Designing a helical minibinder against PhaC

How can a pair of helices cover a surface of β-strands where greasy side chains lie beside polar ones? That is the problem posed by this site on PhaC, a polyhydroxyalkanoate synthase from an unclassified Francisella.

Target sequence: MYADDNLTPANDSVPLQLSVFKNFPRNPDVTGLRLNLFYGKSADVTGLNFSILGLSDVDNFTGLEYDMFFGANRVREQFKGVSFSILNWHQGDDVGANFGGVNIVNNIFGANFGLVNLTTDTTGLNWSAVNISTKNSSADIGLVNIAGSTTLFQFGFINVTGHIGGLQIGLLNFAKNGFLPVFPIINF

Starting binder, 67 residues: DPDAEEFIDDALDFADKIADYVEASGDLEDAGGKDPDKKKKVKKRADDVFDAADNVKKSLERLMKNN

Backbone model:
């Protein structure tokens, strides 16, 4: 009989998980450190996650995501924290910040920084060369800024929105509800 | 991925419509800004930009849904 009853978990989360193509250990939840080389799928990850050459696939993540080389991450439900990656692929709800080459993010309260931001709904800041929100955004800073429905603020060369709630600043500003539907330099 | 191809095609079409708008706006300005035929063309090109942006929105929604 072993005196390790304090190791019987109320939660079957592991402190360390490694994945080349399958998780080691195979537990769905990680609280601590996760390393993903080519592919790994986990459920709930809290702490530090690193994807090195392939895709880290998790349902819910809280903490710091730092992807190396051609590593990428997909978060299917909730992301809370900060992510650095060539590709941030967040399909649910985000709170925090994404730093990427390409950020494909569904709903976010926070900020996206990169070369291309593709979102559904951003409450906060999109800052990249190209910012496209299929619905709403708050502040878009870039060269080309497109909001499908409503935005408060667009700074760019070319700005397009269905509805401008505040201000567009750029060479060409397109807004159906603007002072004029197209107006150079500034529209409101 | 055919959804990605559609999105990229729509983004390129959006760029073309922006170029068309700029050309029409320049033609109107070169004519003194009061030519009614050139004003109508500028309005048409602005509508084309809004339509192209809507297409980009739709193809991106499809890309995100299917992947």
């Amino acid at each position: 009989m072993y005196a390790d009853d304090n190791l019987t978990p109320a939660n079957d989360s592991v402190p360390l998980q490694l994945s080349v193509f399958k998780n080691f250990p195979r537990n769905p939840d990680v609280t601590g450190l996760r390393l993903n080389l080519f592919y790994g799928k986990s459920a709930d990850v809290t702490g530090l996650n690193f994807s090195i050459l392939g895709l880290s696939d998790v349902d819910n993540f809280t903490g710091l995501e730092y992807d190396m080389f051609f590593g990428a991450n997909r978060v299917r439900e909730q992301f809370k924290g900060v992510s650095f990656s060539i590709l941030n692929w967040h399909q649910g709800d985000d709170v925090g910040a994404n730093f990427g080459g390409v950020n494909i993010v569904n709903n976010i309260f926070g900020a996206n920084f990169g070369l291309v931001n593709l979102t559904t709904d951003t409450t906060g800041l999109n800052w990249s060369a190209v910012n496209i929100s299929t619905k709403n955004s708050s502040a878009d800073i870039g060269l080309v800024n497109i909001a499908g429905s409503t935005t408060l603020f667009q700074f760019g060369f070319i700005n397009v929105t269905g509805h401008i709630g505040g201000l567009q600043i750029g060479l060409l500003n397109f807004a159906k509800n603007g002072f004029l539907p197209v107006f150079p330099i500034i529209n409101f | 991925d055919p959804d990605a191809e559609e999105f990229i095609d729509d983004a390129l079409d959006f760029a073309d419509k922006i170029a068309d708008y700029v050309e029409a706006s320049g033609d109107l300005e070169d004519a003194g800004g009061k030519d009614p035929d050139k004003k109508k063309k500028v309005k048409k090109r602005a509508d084309d930009v809004f339509d192209a942006a809507d297409n980009v929105k739709k193809s991106l929604e499809r890309l995100m849904k299917n992947n």

Every structure here, and every gain or loss, is a computed estimate rather than a measurement. Each variant is made from and compared with the best design so far, called the parent.

1. What does Ile18Tyr + Lys57Arg do? Binder Ile18, in the first helix, lies against target Ile158 and Phe174, while Lys57, in the second, meets target Thr134. Predicted affinity falls sharply, and the variant cannot be placed reliably. Tyrosine may be too bulky or polar for this nonpolar patch, though the arginine could contribute.

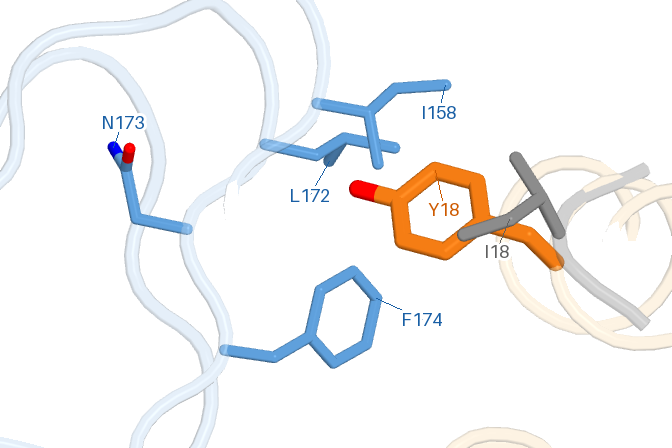
Ile18Tyr overlaid on the parent's pose near target Ile158, Leu172 and Phe174, with the old side chain gray, the new one orange and target residues blue. In every panel, a dashed line is a polar contact in that particular model; the description keeps to bonds found in a majority of the models.

2. How does Leu60Met + Glu61Asp + Asn67His fare? Leu60 covers target Leu118, Ile132 and Thr134, Glu61 also meets Thr134, and the backbone of terminal Asn67 hydrogen-bonds to target Gln91. The calculation disfavors the variant. Met60 adds target Thr119 and His67 keeps the hydrogen bond, but Asp61 only grazes Thr134, and binder Phe14 loses target Ile158. That distant loss suggests the binder sits differently.

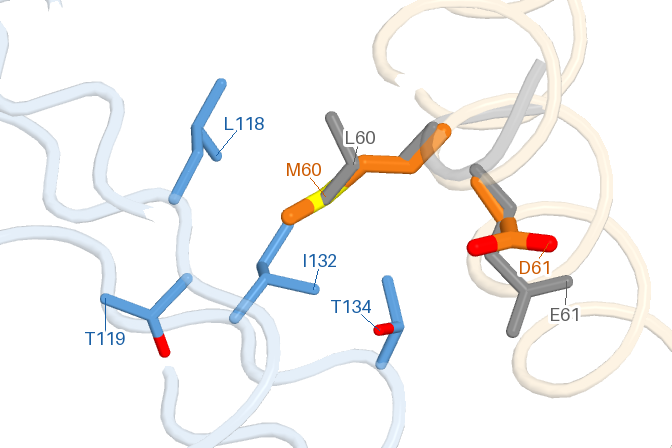
Leu60Met and Glu61Asp beside target Leu118, Thr119, Ile132 and Thr134.

3. What follows from Leu60Arg alone, replacing the leucine that rests on target Leu118, Ile132 and Thr134? It is computed to be strongly unfavorable, and no dependable binding mode emerges. Burying a charge against leucine and isoleucine probably strips away its water without supplying a partner.

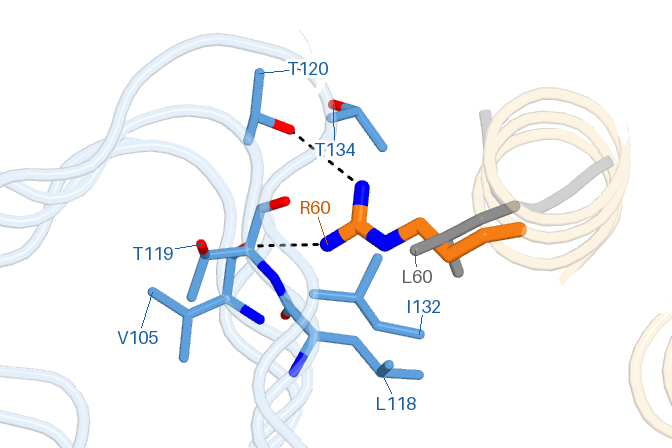
Leu60Arg near target Leu118, Ile132 and Thr134.

4. What is the effect of Phe14Tyr + Phe50Val + Val56Tyr? Phe14 contacts target Ile146, Ile158 and Val160; Phe50 contacts target Phe174, Ala175, Lys176 and Pro181; Val56 contacts target Ile132. Predicted affinity falls steeply, leaving the pose uncertain. A buried hydroxyl at 14, a gap at 50 or crowding at 56 could each be responsible.

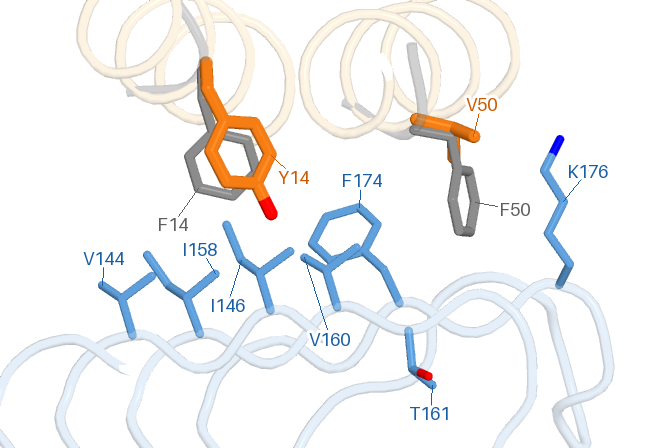
Phe14Tyr and Phe50Val overlaid on the parent's pose, with target Ile146, Ile158, Val160 and Phe174.

5. How does Phe14Met + Ala46Glu + Asn67Asp compare? Phe14 sits on the target's Ile146 patch, Ala46 brushes target Phe174 and Val182, and Asn67 bonds to target Gln91. The variant is heavily disfavored by the calculation, with no trustworthy placement. Losing the ring or bringing a carboxylate near nonpolar residues are both plausible causes.

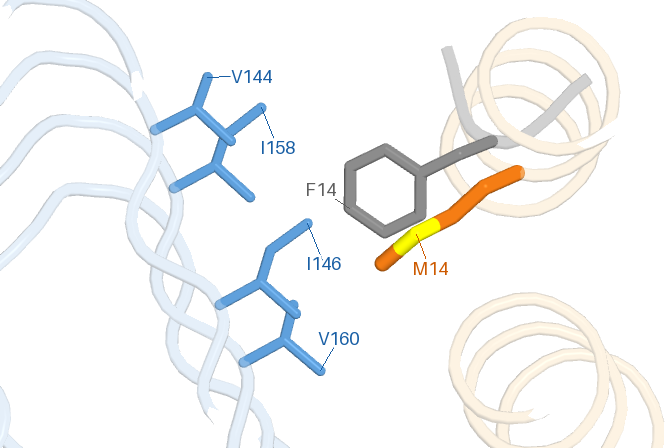
Phe14Met among target Val144, Ile146, Ile158 and Val160.

6. What happens with Tyr21Thr + Met64Leu? Tyr21 covers target Leu172, Phe174 and Val182, and Met64 reaches target Ile104 and Thr119. Predicted affinity falls far below the parent's, and the new contacts cannot be established. Both replacements are shorter, so packing may suffer at both ends of the interface.

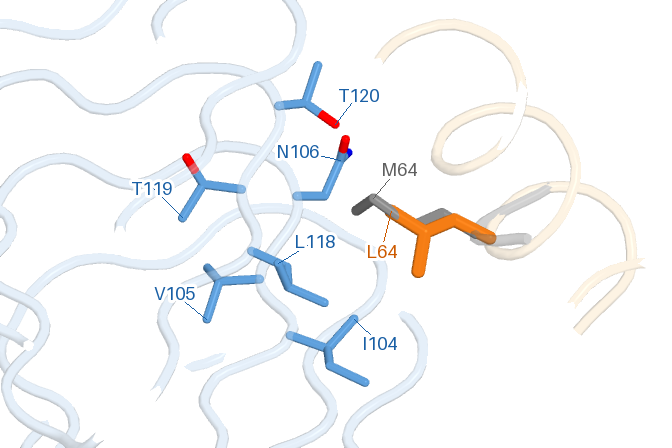
Met64Leu near target Ile104, Leu118 and Thr119.

7. What does Phe14Leu + Ala53Trp + Met64Tyr do? Phe14 lies on target Ile146, Ile158 and Val160, Ala53 skims that same patch, and Met64 meets target Ile104 and Thr119. The combination is computed to be very unfavorable and yields no reliable complex. Tryptophan may not fit where alanine did, but its effect is not isolated.

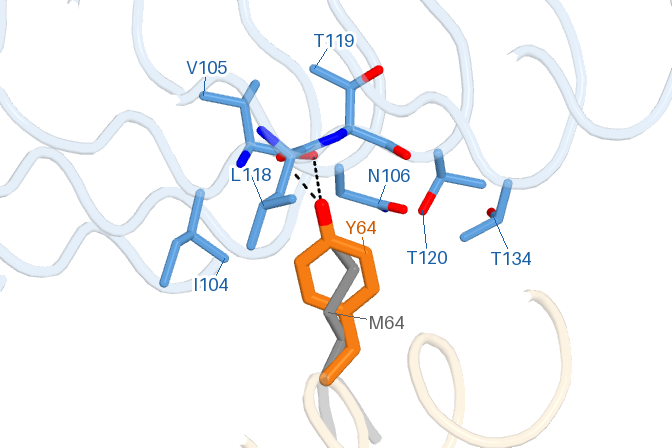
Met64Tyr with target Ile104, Thr119 and Thr134.

8. How does Met64Arg fare, given methionine's contact with target Ile104 and Thr119? Predicted affinity falls sharply. Arg64 hydrogen-bonds to the target's Thr119 backbone and to Thr120 and Thr134, and rests against Thr120, but it leaves Ile104. The new bonds apparently fail to repay the lost nonpolar contact and the cost of desolvating a charge.

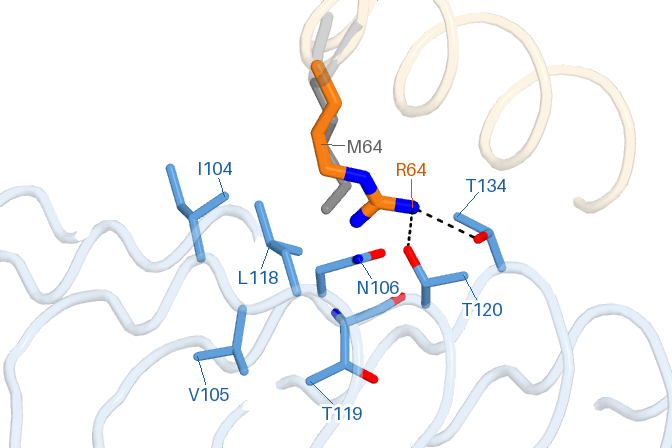
Met64Arg beside target Ile104, Thr119, Thr120 and Thr134.

9. What comes of Ile18Thr + Phe50Tyr + Asn67Lys? Ile18 and Phe50 both press on target Phe174 and its neighbors, while Asn67 bonds to target Gln91. The calculation strongly disfavors this variant and leaves its position unresolved. Hydroxyl groups around Phe174 may be costly, although the lysine cannot be excluded.

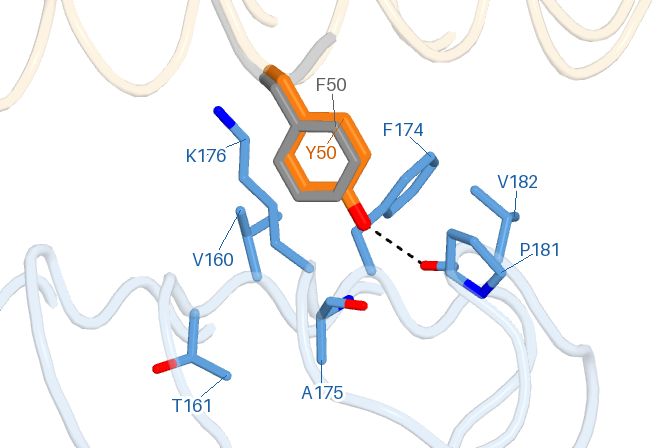
Phe50Tyr near target Phe174, Ala175, Lys176 and Pro181.

10. What does Met64Tyr do by itself at the contact with target Ile104 and Thr119? Predicted affinity falls a long way, with no credible pose. This mutation could therefore account for the loss in variant 7, without clearing the others there. Taken with arginine and, less directly, leucine, it suggests a need for a slender, flexible, nonpolar chain.

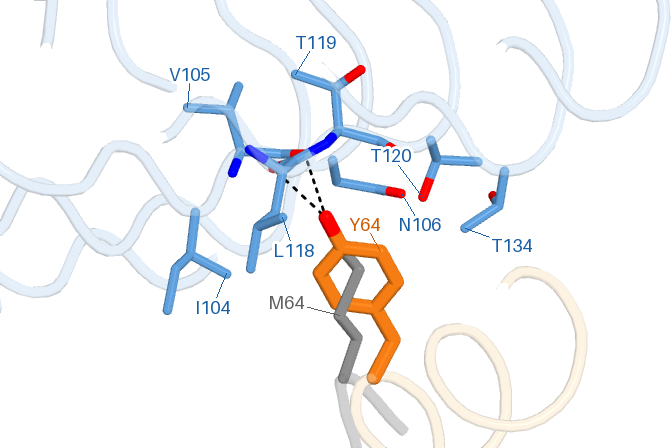
Met64Tyr among target Ile104, Asn106, Thr119 and Thr120.

11. How does Phe7Asn + Phe50Ile compare? Phe7 covers target Leu118 and Ile132, and Phe50 lies along target Phe174, Ala175, Lys176 and Pro181. The pair is computed to be highly unfavorable, and its docking is uncertain. Removing both rings probably sacrifices too much buried surface. The starting design is still the parent.

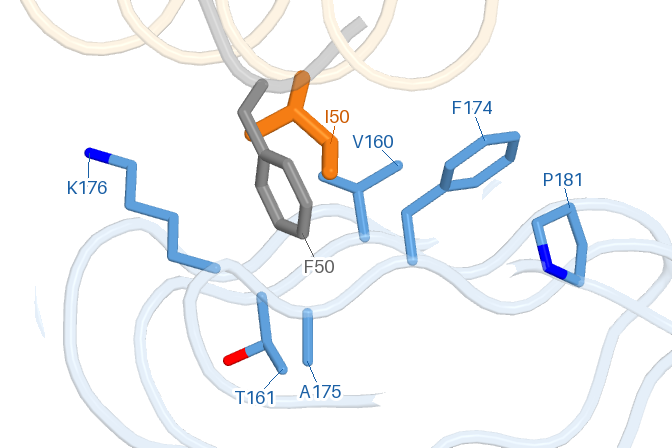
Phe50Ile beside target Phe174, Lys176 and Pro181.

12. What is the effect of Val56Ile, where valine touches target Ile132? Predicted affinity rises, and this variant becomes the parent. Ile56 meets the same target residue, so its extra carbon probably fills out an existing contact while preserving a branched, nonpolar shape.

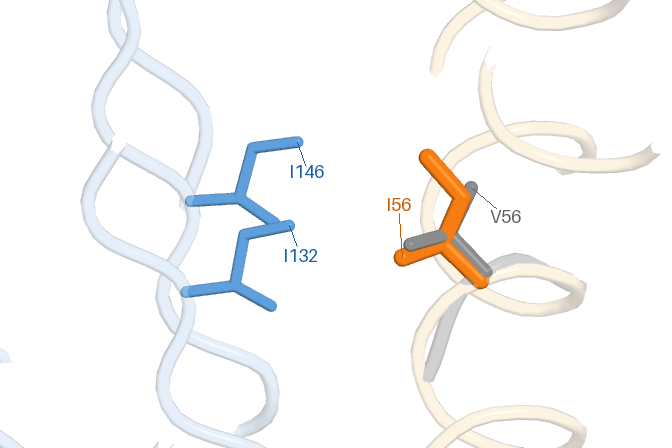
Val56Ile with target Ile132 and Ile146.

13. What happens with Ala11Leu + Ala53Ser? Ala11 has no lasting target contact, and Ala53 grazes target Ile146 and Val160. The calculation favors the pair, and both are carried forward. Leu11 just reaches target Ile132, Ser53 keeps alanine's light contacts, and binder Asp54 gains a salt bridge to target Lys176. A small adjustment in fit may explain the gain, but neither mutation can be credited alone.

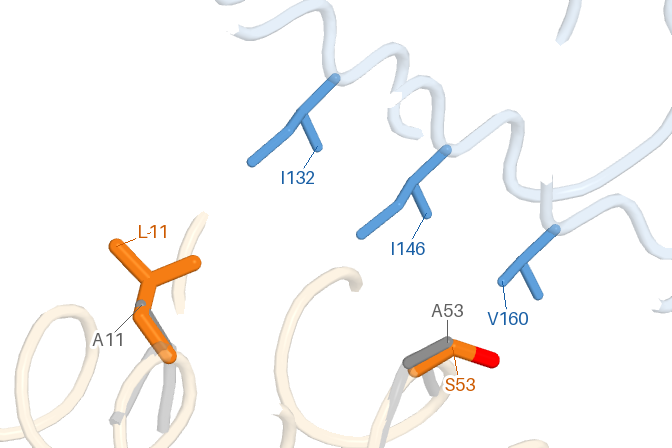
Ala11Leu and Ala53Ser near target Ile132, Ile146 and Val160.

14. How does Phe50Trp + Glu61Gln + Asn67Trp fare? In this parent, Phe50 touches target Val160, Phe174, Ala175, Lys176 and Pro181; Glu61 meets target Thr134, and Asn67 bonds to target Gln91. Predicted affinity falls. Gln61 and Trp67 retain the old contacts, and Trp67 adds target Trp89 and Ile104. Trp50, however, rests only on target Gly162 and Lys176, and the Asp54 salt bridge disappears. The larger ring at 50 probably cannot sit where phenylalanine does.

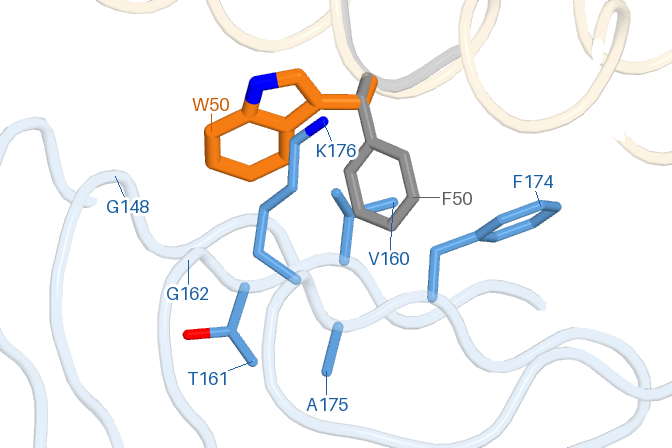
Phe50Trp among target Val160, Gly162, Phe174 and Lys176.

15. What follows from Phe14Ile + Val22Thr? Phe14 spans target Ile146, Ile158 and Val160, and Val22 brushes target Leu172. The variant is computed to be unfavorable. Ile14 only skims Ile146, and Thr22 still brushes Leu172; binder Tyr21 loses Leu172, and binder Phe50 loses Val160. Isoleucine seems too short to replace the ring, though threonine may share the cost.

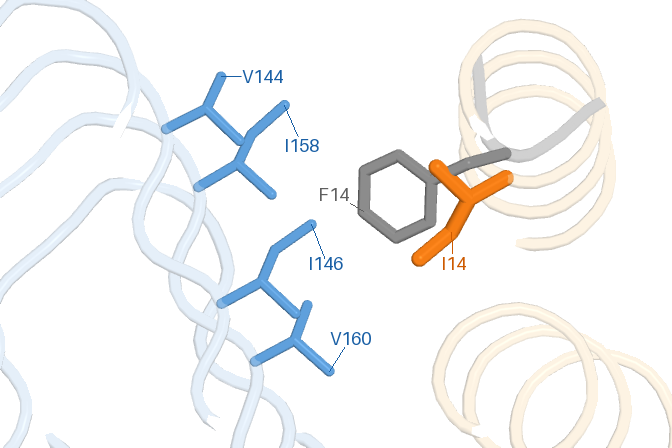
Phe14Ile beside target Ile146, Ile158 and Val160.

16. What does Ser25Glu + Glu29Lys + Asn67Gln do? Ser25 and Glu29, in the first helix, make no persistent target contact, while the Asn67 backbone bonds to target Gln91. Predicted affinity rises, giving a new parent. Gln67 lies against target Trp89 in place of that bond, Glu25 and Lys29 stay off the interface, and binder Phe50 loses target Val160. The Trp89 contact may help, or opposite charges a turn apart may steady the helix; the contacts do not settle which.

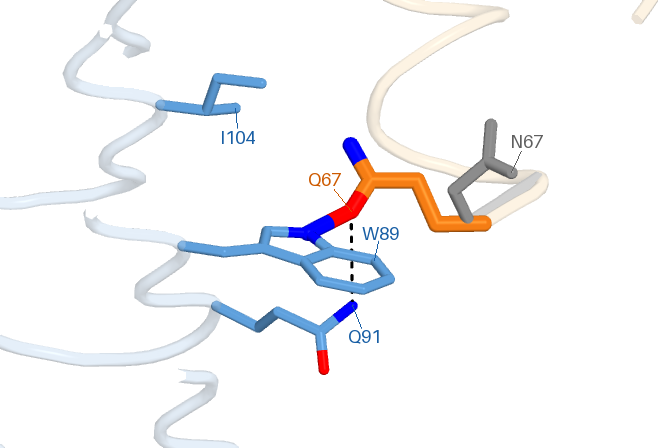
Asn67Gln with target Trp89, Gln91 and Ile104.

17. How does Phe7Asn + Phe14Arg compare? Phe7 rests on target Leu118 and Ile132, and Phe14 on target Ile146, Ile158 and Val160. The variant is strongly disfavored by the calculation and has no convincing placement, so the parent stands. An amide and a charge are probably poor partners for these aliphatic patches.

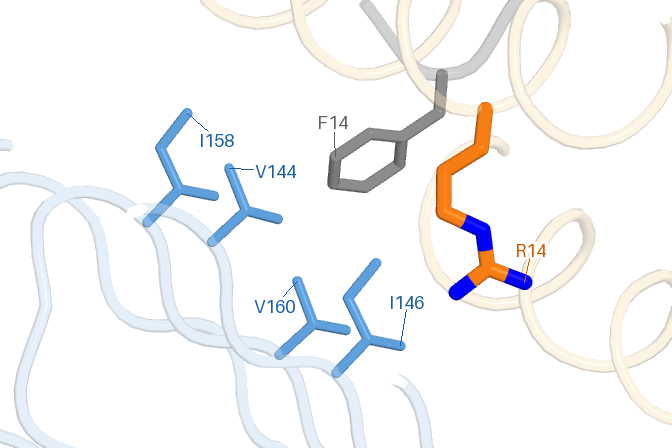
Phe14Arg near target Val144, Ile146, Ile158 and Val160.

The best design overall is variant 16, which carries Ala11Leu + Ser25Glu + Glu29Lys + Ala53Ser + Val56Ile + Asn67Gln. Its predicted affinity is far above that of the start, and its interface is modelled with confidence.

Final sequence: DPDAEEFIDDLLDFADKIADYVEAEGDLKDAGGKDPDKKKKVKKRADDVFDASDNIKKSLERLMKNQ

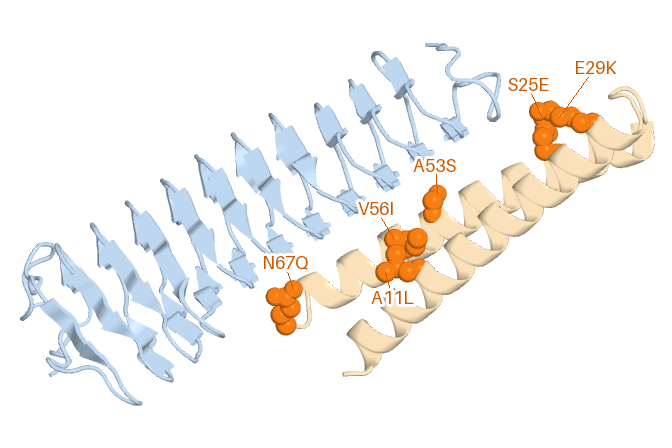
The whole final complex, with the target pale blue, the binder pale orange and side chains that differ from the start as orange spheres.

Against this target, the predictions favor a closely fitted nonpolar face spanning both helices. They retain aromatic rings at binder position 7 over target Leu118 and Ile132, and at 14 over target Ile146, Ile158 and Val160. Binder Ile18, Tyr21, Val49 and Phe50 surround target Phe174. Support for these residues comes from contacts and combined mutations, so their individual weights are uncertain. Single mutations speak more directly, favoring isoleucine over valine at 56, leucine over arginine at 60, and methionine over arginine or tyrosine at 64.

Polar residues accompany this face in the favored model: binder Asp54 pairs with target Lys176, Lys57 and Glu61 lie against target Thr134, and Gln67 meets target Trp89. Binder positions 46 and 53 stay small. The predictions argue against putting charges or hydroxyls at the main nonpolar contacts, shrinking or enlarging the phenylalanine rings, and trading nonpolar packing for extra hydrogen bonds.